# A minibinder at the surface of a hexapeptide-repeat acetyltransferase

The starting design was an 86-residue minibinder that laid its β-strands against a hexapeptide-repeat-containing acetyltransferase from Actinomycetes. All structures and binding outcomes described here were computational predictions, and none was measured.

The target sequence, which may be one domain of the protein, was: MSTLVFTQVWCPNRLRCAMLRWFGARIGENVLIRHRVTVQWPWKLTIGDNSWIGVGSELYNLDQIVIGSDVCISQHVFLCTGSHDRRSPTFEFDNGPITIEDGAWVCARSTVLRGVRIGANSVVGAMSLIQRDVPADSLVQASQPTVSRM

The starting binder sequence was: SNNGVYPIEVVDARASEDLRVFVVILRARDEDGREVFVVFIAVSSKPDEEGNYEGDEVDPARKFDTLDDALAYAEARAAELQAALN

Predicted structure:
């Protein structure tokens, strides 16, 4: 399994972007990709202009990840396009693309699952699990867990 | 496209002592399943008086059939680029 990992703190941003582009990623102008970011398949990655990918974030793109312009992906965010289909007789991957539209902000330690679209200018609060589309201009915040007797 | 190769892992990553020359070597596999090694080299410009960089220059990527050839190229090219900075 191929994984491109930008683990070196000293690595210049332009080198990270150049490596991704060389493997087929579409990376716009003024994109900042911090250290410890991982990308599964660069040719399935698009990042628009002026976007930021924070430290330690994982772009697990067995399907397309399309990140728009002016997007902030904070630290330790997990964008997971893949899942194993446990009901398939052949155990094929149940993949789905992820789209983060222009101006959206996905805050620290949040997870976005396969097939999800985060609408333009929306904010996904820290430590959120996003399993369904988020409309444009929305705020999504994680809640405290509940404890219930069974 | 991915230039006909699929990345597997970083097998070498170095920075010069002055943090001006950077080398990354990736092990990759071509479409026929053959192992190849891709060398990426960048040169960092000195910052201006306010600490702003003019920008890094990224050398054209080069492919090699063996790690030994990739290492030899990377060493020679990095030295050449370092000398140009001094």
């Amino acid at each position: 399994m191929s994984t491109l990992v930008f683990t070196q703190v000293w690595c210049p941003n332009r080198l990270r972007c150049a490596m991704l582009r060389w493997f087929g990623a579409r990376i716009g102008e003024n994109v900042l990709i911090r250290h410890r970011v991982t990308v599964q398949w660069p040719w399935k990655l698009t990042i628009g202009d002026n976007s930021w990918i924070g430290v330690g974030s994982e772009l697990y793109n067995l399907d397309q990840i399309v990140i728009g312009s002016d997007v902030c992906i904070s630290q330790h965010v997990f964008l997971c396009t893949g899942s194993h289909d446990r009901r398939s007789p052949t155990f094929e991957f149940d993949n789905g693309p992820i789209t983060i539209e222009d101006g959206a902000w996905v805050c620290a330690r949040s997870t976005v699952l396969r097939g999800v679209r985060i609408g333009a200018n929306s904010v996904v609060g820290a430590m959120s699990l996003i399993q369904r589309d988020v409309p444009a201009d929305s705020l999504v915040q994680a809640s405290q867990p509940t404890v219930s007797r069974m | 496209s991915n230039n006909g190769v699929y990345p597997i892992e970083v097998v070498d990553a170095r920075a010069s002592e002055d943090l001006r020359v950077f080398v990354v070597i990736l092990r990759a596999r071509d479409e026929d399943g053959r192992e190849v090694f891709v060398v990426f080299i960048a040169v960092s410009s000195k910052p201006d008086e306010e600490g702003n960089y003019e920008g890094d220059e990224v050398d054209p990527a080069r492919k090699f059939d063996t790690l030994d050839d990739a290492l030899a190229y990377a060493e020679a090219r990095a030295a050449e680029l370092q000398a140009a900075l001094n």

The binder's strands covered a largely hydrophobic helical patch. Binder V24, L26 and F40 met target M19, while binder V38, F40, A61 and K63 gathered around target W22. Near the binder's N-terminus, N2 and P7 rested on target F23 and W43. Elsewhere, binder F22 lay against W10 and P12 in a target loop, and binder V58 touched target R14, L15 and A18.

Each mutant was made from the best design so far and compared with it. Mutated positions always refer to the binder. Because mutations came in pairs, the contribution of either one could only be inferred.

## The strands and the N-terminal segment

The first mutant changed F to I at position 22 and A to M at position 61. Predicted binding was greatly reduced, and the starting design was retained. Binder F22, in strand 2, had covered target W10 and P12, and binder A61, in a loop, had touched target W22. The mutant could not be placed reliably on the target, so its contacts were unknown. Isoleucine may have been a poor substitute for a flat aromatic ring, or methionine may have crowded the space that alanine occupied.

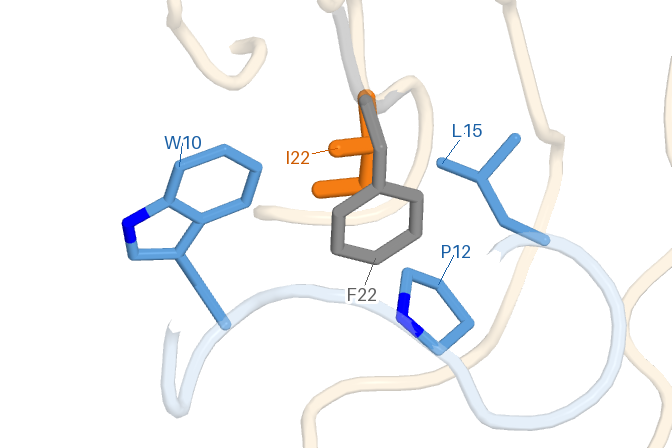
F to I at position 22 is shown beside target W10, P12 and L15, with the old side chain in gray, the new one in orange and target residues in blue. Dashes in these pictures mark polar contacts in a single prediction; the discussion ignores those that don't recur across predictions.

Changing N to D at position 2 and P to K at position 7 reduced predicted binding, and neither mutation was kept. Binder D2 still touched target W43 but left target F23. In strand 1, binder K7 lost the proline's contacts with both rings, and nearby binder N3 came away from target W22. A flexible, charged lysine probably suited this aromatic patch less well than a compact proline, although the aspartate could also have contributed.

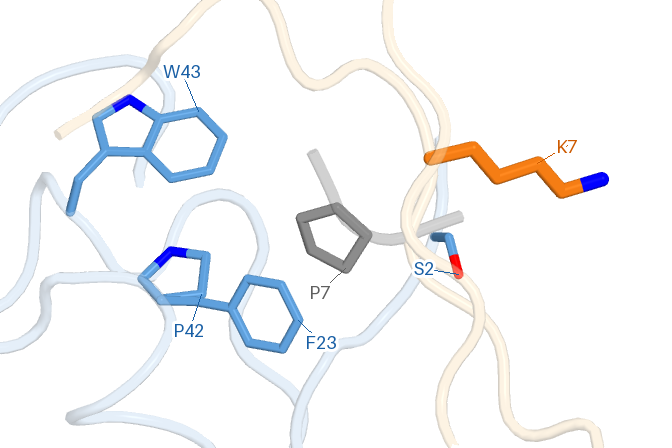
P to K at position 7 is shown with target S2, F23, P42 and W43.

With P to L at position 7 and F to Y at position 22, predicted binding was reduced, so the starting design stayed. Binder L7 reached target F23 but not W43, and the backbone hydrogen bond to target S2 disappeared. Binder Y22 still lay on target W10 and P12. Hydrophobicity alone may not have replaced proline's shape and rigidity, though partial burial of the tyrosine hydroxyl was another possible cost.

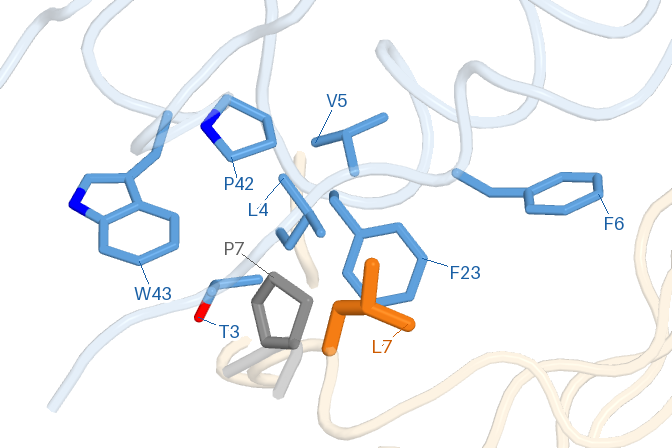
P to L at position 7 appears among target residues including L4, F6, F23 and W43.

The next mutant combined I to Y at position 8 with V to L at position 24. Predicted binding was sharply reduced, and the pair was discarded. Binder I8 had only grazed target S2 and T3, whereas binder V24, in strand 2, had sat against target M19. No dependable binding arrangement emerged for the mutant. Both side chains grew, making crowding plausible, particularly where valine already met the target helix.

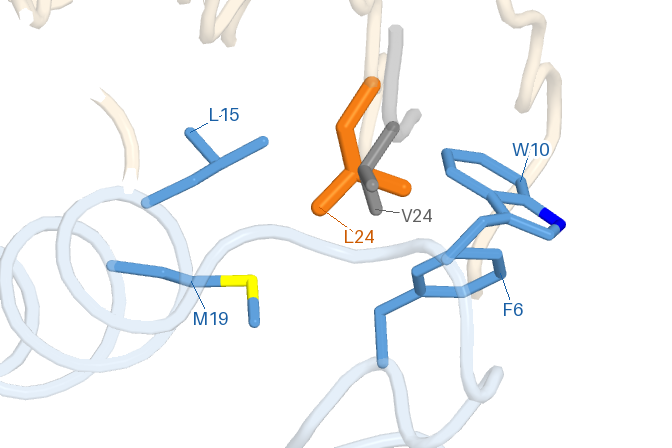
V to L at position 24 is drawn with target F6, W10, L15 and M19.

Mutating V to S at position 5 and L to K at position 19 left predicted binding essentially unchanged, and the starting design remained the best so far. Binder V5, in strand 1, had touched target W22 and F23, and binder loop residue L19 had brushed target W10. Neither replacement made a lasting contact. The binder shifted, bringing its I8 and A28 onto target F23 and its F40 onto target L15, which may have offset the losses.

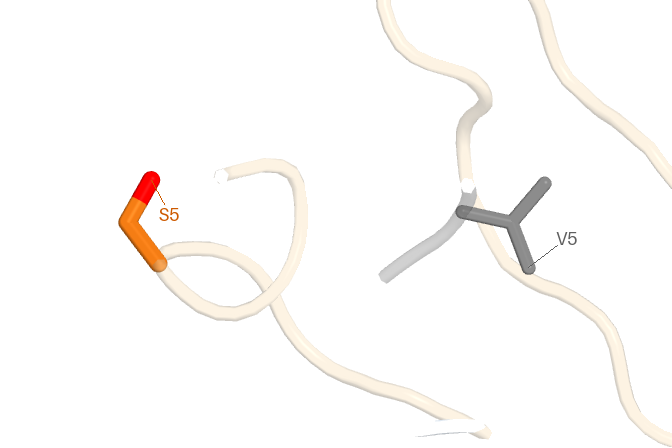
V to S at position 5 is shown with the old binder laid onto the new pose and no target residue close enough to draw.

Another mutant carried S to T at position 1 and V to I at position 38. Predicted binding was about the same, and it was not adopted. Binder T1 lacked the backbone hydrogen bond that serine had made with target G24. In strand 3, binder I38 kept the contact with target W22, while binder K63 lost its own. The terminal hydrogen bond thus appeared dispensable, and position 38 seemed to accept a slightly larger branched side chain.

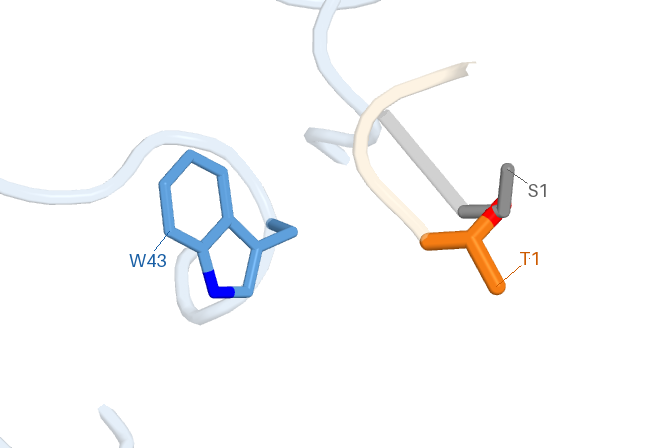
S to T at position 1 is shown near target W43.

When Y to L at position 6 was paired with A to L at position 15, predicted binding was greatly reduced, and both were dropped. These strand 1 residues had contacted different tryptophans, binder Y6 meeting target W43 and binder A15 meeting target W10. The modelled complex was too uncertain to interpret. Loss of aromatic packing at position 6 or excess bulk at position 15 could have been responsible.

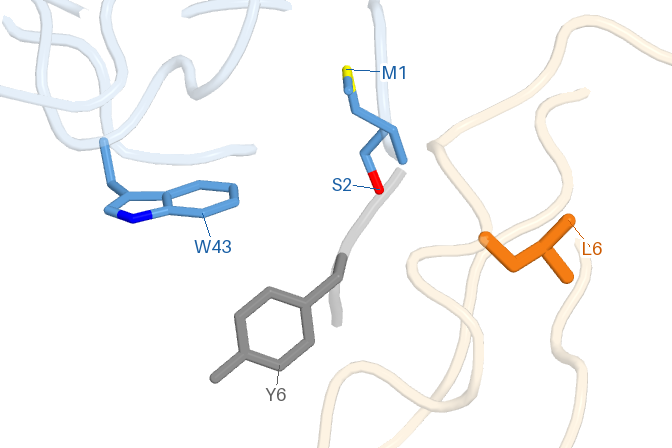
Y to L at position 6 is shown with target M1, S2 and W43, with the mutant laid onto the earlier design's pose.

The combination of L to Q at position 19 and A to R at position 42 strongly reduced predicted binding and was set aside. Binder L19 had made only glancing contact with target W10, while binder A42, in strand 3, had rested on target L15. The mutant had no reliable placement. Since position 19 had tolerated lysine, the likelier cause was the long, charged arginine at a small hydrophobic contact.

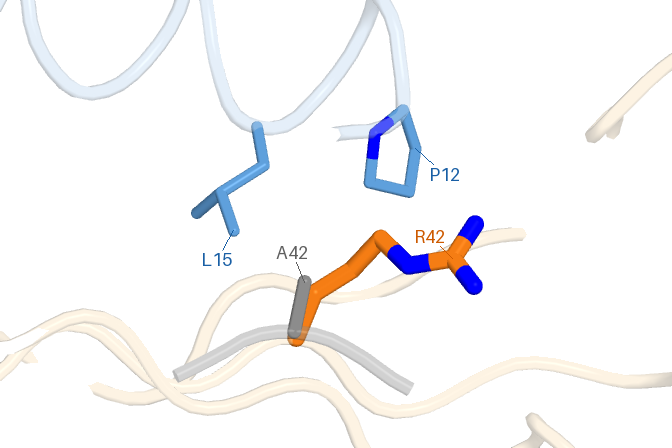
A to R at position 42 is drawn beside target P12 and L15.

After I to V at position 8 and R to N at position 34, predicted binding was effectively unchanged, and the starting design was kept. Binder V8, like the isoleucine, only skimmed the target's N-terminus. Position 34, in strand 3, made no consistent contact with either side chain. Binder P7 lost its backbone hydrogen bond to target S2 at little apparent cost, suggesting that this bond was not central to the proline's role.

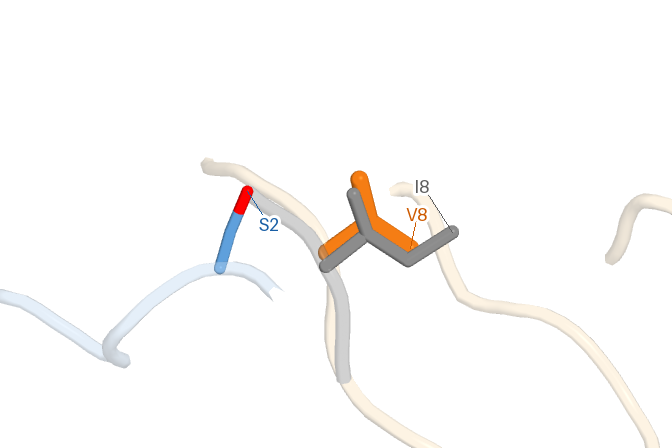
I to V at position 8 appears with target S2.

The mutation F to I at position 22 was then paired with K to Y at position 63. Predicted binding was greatly reduced, and the mutant was discarded. Binder F22 had lain on target W10 and P12, and binder K63, in strand 5, on target W22, but the new contacts could not be established. A large loss with each of two different partners cast suspicion on isoleucine at position 22, although it was never tested alone.

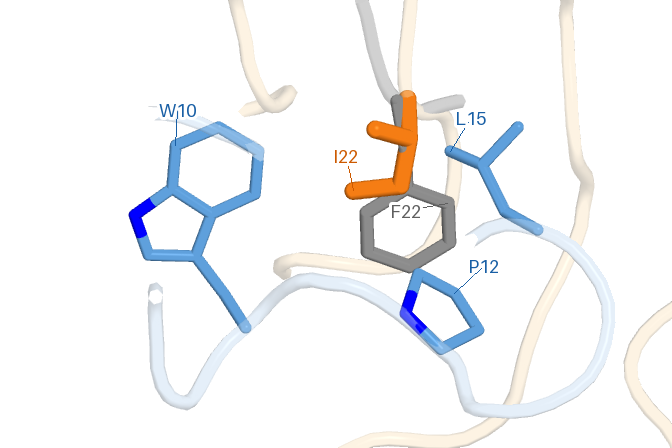
F to I at position 22 is drawn against target W10, P12 and L15.

## The loop at positions 48 to 53 and the hydrophobic face

A mutant with D to Y at position 48 and Y to D at position 53 showed improved predicted binding and became the best design so far. Neither loop position had previously held a steady contact. Now binder Y48 lay on target W10 and P12, while binder D53 hydrogen-bonded to target N13 and rested against target R14. An aromatic ring suits the first surface, and a carboxylate suits the polar, positively charged second one. Binder P7 and V10 also gained contact with target F6, as binder A13 and A15 left target W10. The improvement could not be assigned to one mutation.

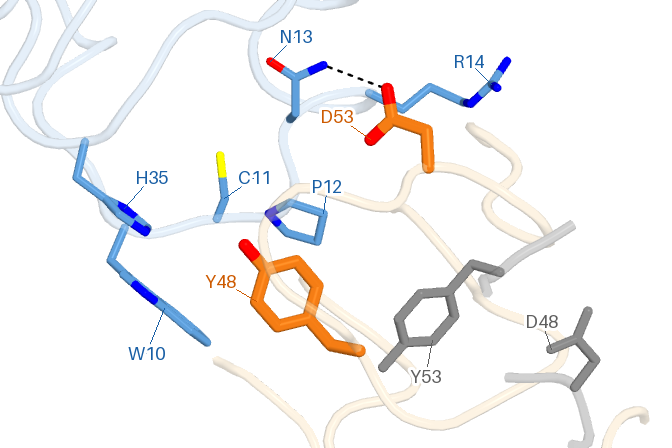
Y to D at position 53 and D to Y at position 48 are shown with target W10, P12, N13 and R14, with the old binder laid onto the new pose.

On that background, A to P at position 15 and L to F at position 26 improved predicted binding, and both were carried forward. Binder P15 regained the contact with target W10, as did binder A13. In strand 2, binder L26 had by then been touching target F6 and F23, whereas phenylalanine met target M19 and F23. Its broad ring may have fitted better against methionine and another aromatic side chain. Binder E50 also gained a hydrogen bond to the backbone of target H35, so some benefit may have been indirect.

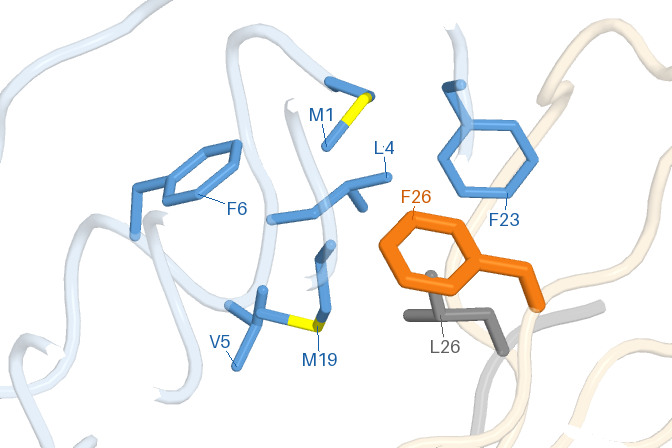
L to F at position 26 appears among target residues including L4, F6, M19 and F23.

Next came V to M at position 5 and E to D at position 50. Predicted binding was reduced, and neither was retained. Binder M5 added target F23 to the valine's contact with target W22. Binder E50 had formed a salt bridge with target R34 and hydrogen bonds with target H35. The shorter aspartate kept the salt bridge and touched target V9, but no longer reached the histidine. Either that loss or the bulk of methionine could have mattered, and the contacts did not settle which.

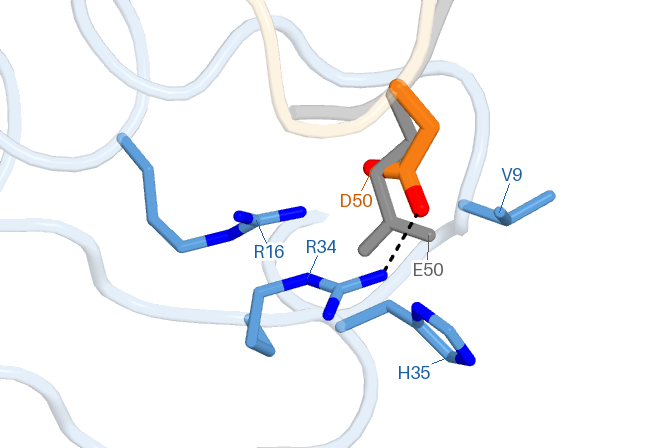
E to D at position 50 is shown with target V9, R16, R34 and H35.

Introducing P to I at position 7 and E to L at position 50 greatly reduced predicted binding, so the best design so far stood. Binder I7 lost the proline's contact with target F23 and merely brushed target M1. Binder L50 made only faint contact with target V9, R34 and H35. A leucine side chain can form neither a salt bridge nor a hydrogen bond, so the mutant probably weakened two separate parts of the interface.

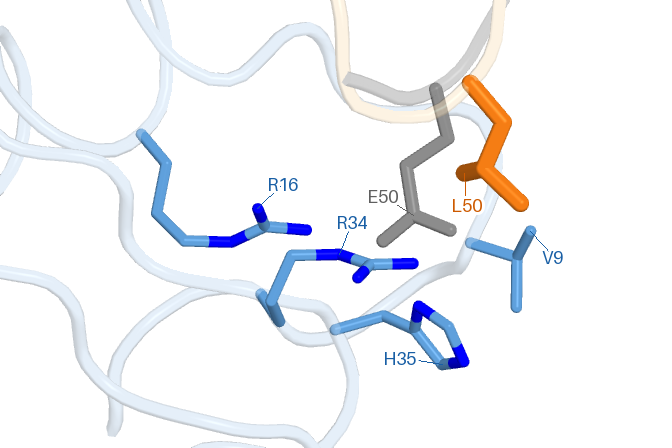
E to L at position 50 is drawn beside target V9, R16, R34 and H35.

For P to L at position 7 with E to R at position 50, predicted binding was also much reduced, and the pair was rejected. Binder L7 kept contact with target F23 and added target T3. Binder R50, however, put a positive charge beside target R34, where glutamate had offered a negative one. Repulsion was a likely cost, and a new salt bridge between binder D53 and target R14 did not rescue the mutant. Removing the proline may have contributed too.

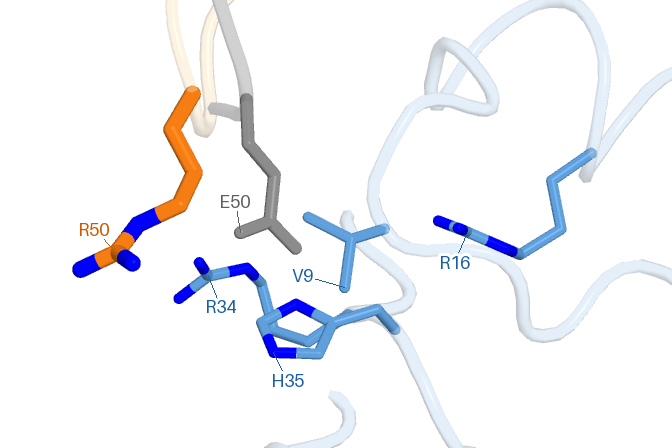
E to R at position 50 appears with target V9, R16, R34 and H35.

Changing Y to D at position 48 and E to D at position 50 left predicted binding roughly unchanged, so binder Y48 and E50 stayed. Binder D48 gave up the tyrosine's packing on target W10, C11 and P12 and its hydrogen bond to the backbone of target N13. Binder D50 lost target H35 but preserved the salt bridge to target R34. The contacts did not explain why these losses cost so little. The result did suggest that charge mattered more than length at position 50, and that methionine at position 5 lay behind the earlier reduction. It also hinted that position 53 had contributed more than position 48 when the two changed together.

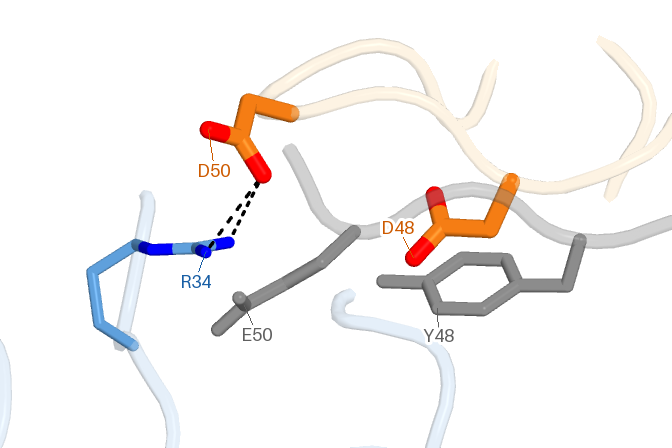
E to D at position 50 and Y to D at position 48 are shown with target R34, with the old binder laid onto the new pose.

## Around target R14, W22 and W43

The mutations N to D at position 2 and Y to M at position 6 reduced predicted binding and were not kept. Binder N2 had lightly touched target W22, F23 and G24, whereas aspartate made no stable contact. Binder M6 still met target W43, but binder N3 and V5 came away from target W22. Binder N3 had also detached in the earlier mutant with aspartate at position 2, so the charge may have unsettled this segment. Losing the aromatic ring at position 6 remained another explanation.

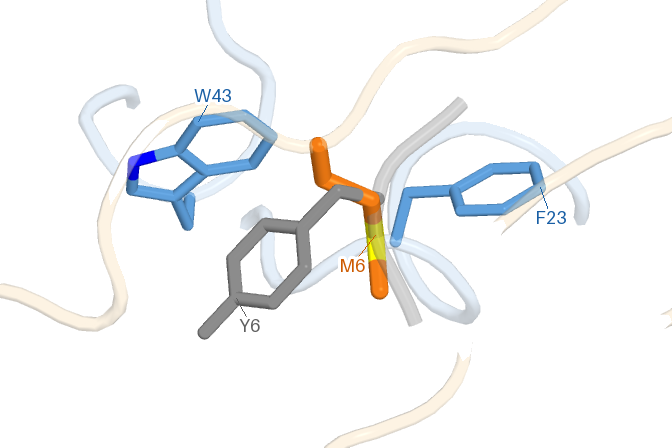
Y to M at position 6 is drawn with target F23 and W43.

With D to V at position 56 and K to V at position 63, predicted binding was improved, giving a new best design so far. In strand 4, binder D56 had simply rested on target R14. Valine kept that contact, reached target P12 and formed a hydrogen bond to target R14 through its backbone. Binder V63 touched target W22 as lysine had, and binder D53 gained hydrogen bonds to the backbone of target N13 and R14. Valine favors β-strands and offers a compact nonpolar surface, so either mutation may have steadied the sheet against the target.

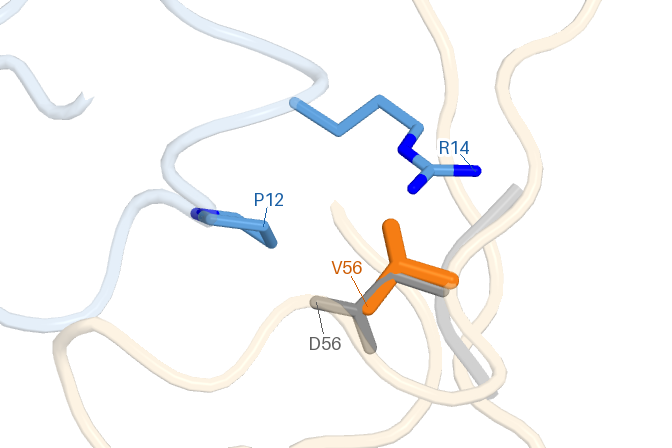
D to V at position 56 is shown beside target P12 and R14.

That design then received F to K at position 26 and V to F at position 38. Predicted binding was greatly reduced, and both mutations were discarded. Binder F26 had been lying against target L4, M19 and F23. Lysine still touched target F23 and hydrogen-bonded to the backbone of target L4, but lost target M19. Binder F38 reached target F23 as well as W22, while binder N3 and V5 lost their hold on target W22. A charge in the hydrophobic center was probably costly, and the larger ring at position 38 may have displaced the binder's N-terminal segment.

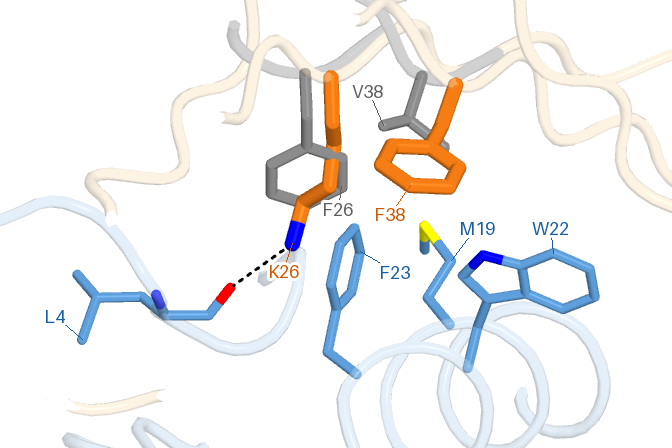
F to K at position 26 and V to F at position 38 appear with target L4, M19, W22 and F23.

## The interface as a whole

The best design overall carried A to P at position 15, L to F at position 26, D to Y at position 48, Y to D at position 53, D to V at position 56 and K to V at position 63. Its predicted binding was greatly improved over the start, and its interface was modelled with confidence.

Its sequence was: SNNGVYPIEVVDARPSEDLRVFVVIFRARDEDGREVFVVFIAVSSKPYEEGNDEGVEVDPARVFDTLDDALAYAEARAAELQAALN

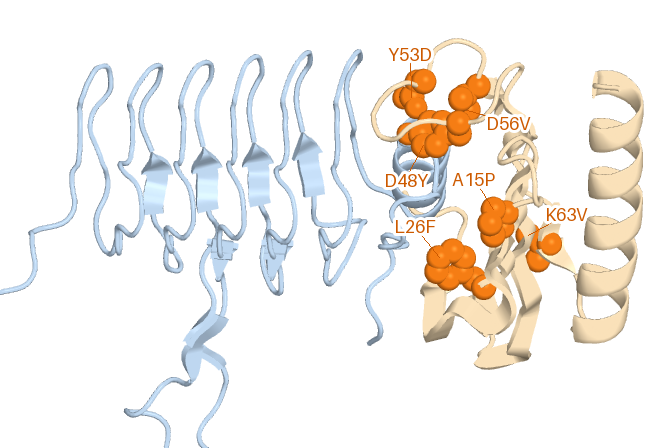
The whole final complex is shown with the target in pale blue, the binder in pale orange and the side chains that differ from the start as orange spheres.

The predictions favored a hydrophobic sheet face over target L15, M19, W22 and F23. On the binder, this meant aromatic F26 and F40 accompanied by compact V24, V38, A42, V58, A61 and V63. They also favored binder F22 and P15 against target W10, binder P7 against target F23 and binder Y6 against target W43. These preferences were inferred from paired mutations, and those for binder F40 and V58 from contacts alone.

Beyond that face, the predictions favored an acidic side chain at binder position 50 facing target R34, aspartate at position 53 beside target N13 and R14, and valine at position 56 over target P12 and R14. Tyrosine at binder position 48 added contacts but appeared replaceable, and positions 1, 19 and 34 seemed tolerant of change.

The predictions argued against positive charge at binder positions 26, 42 and 50, a nonpolar residue at position 50, aspartate at position 2, and replacement of binder Y6, P7 or F22. They also counselled caution with bulkier side chains at binder positions 5, 15, 24 and 61, and with aromatic rings at positions 8, 38 and 63. On the whole, they favored closely fitting nonpolar residues at the center and complementary polar groups in the adjoining loop.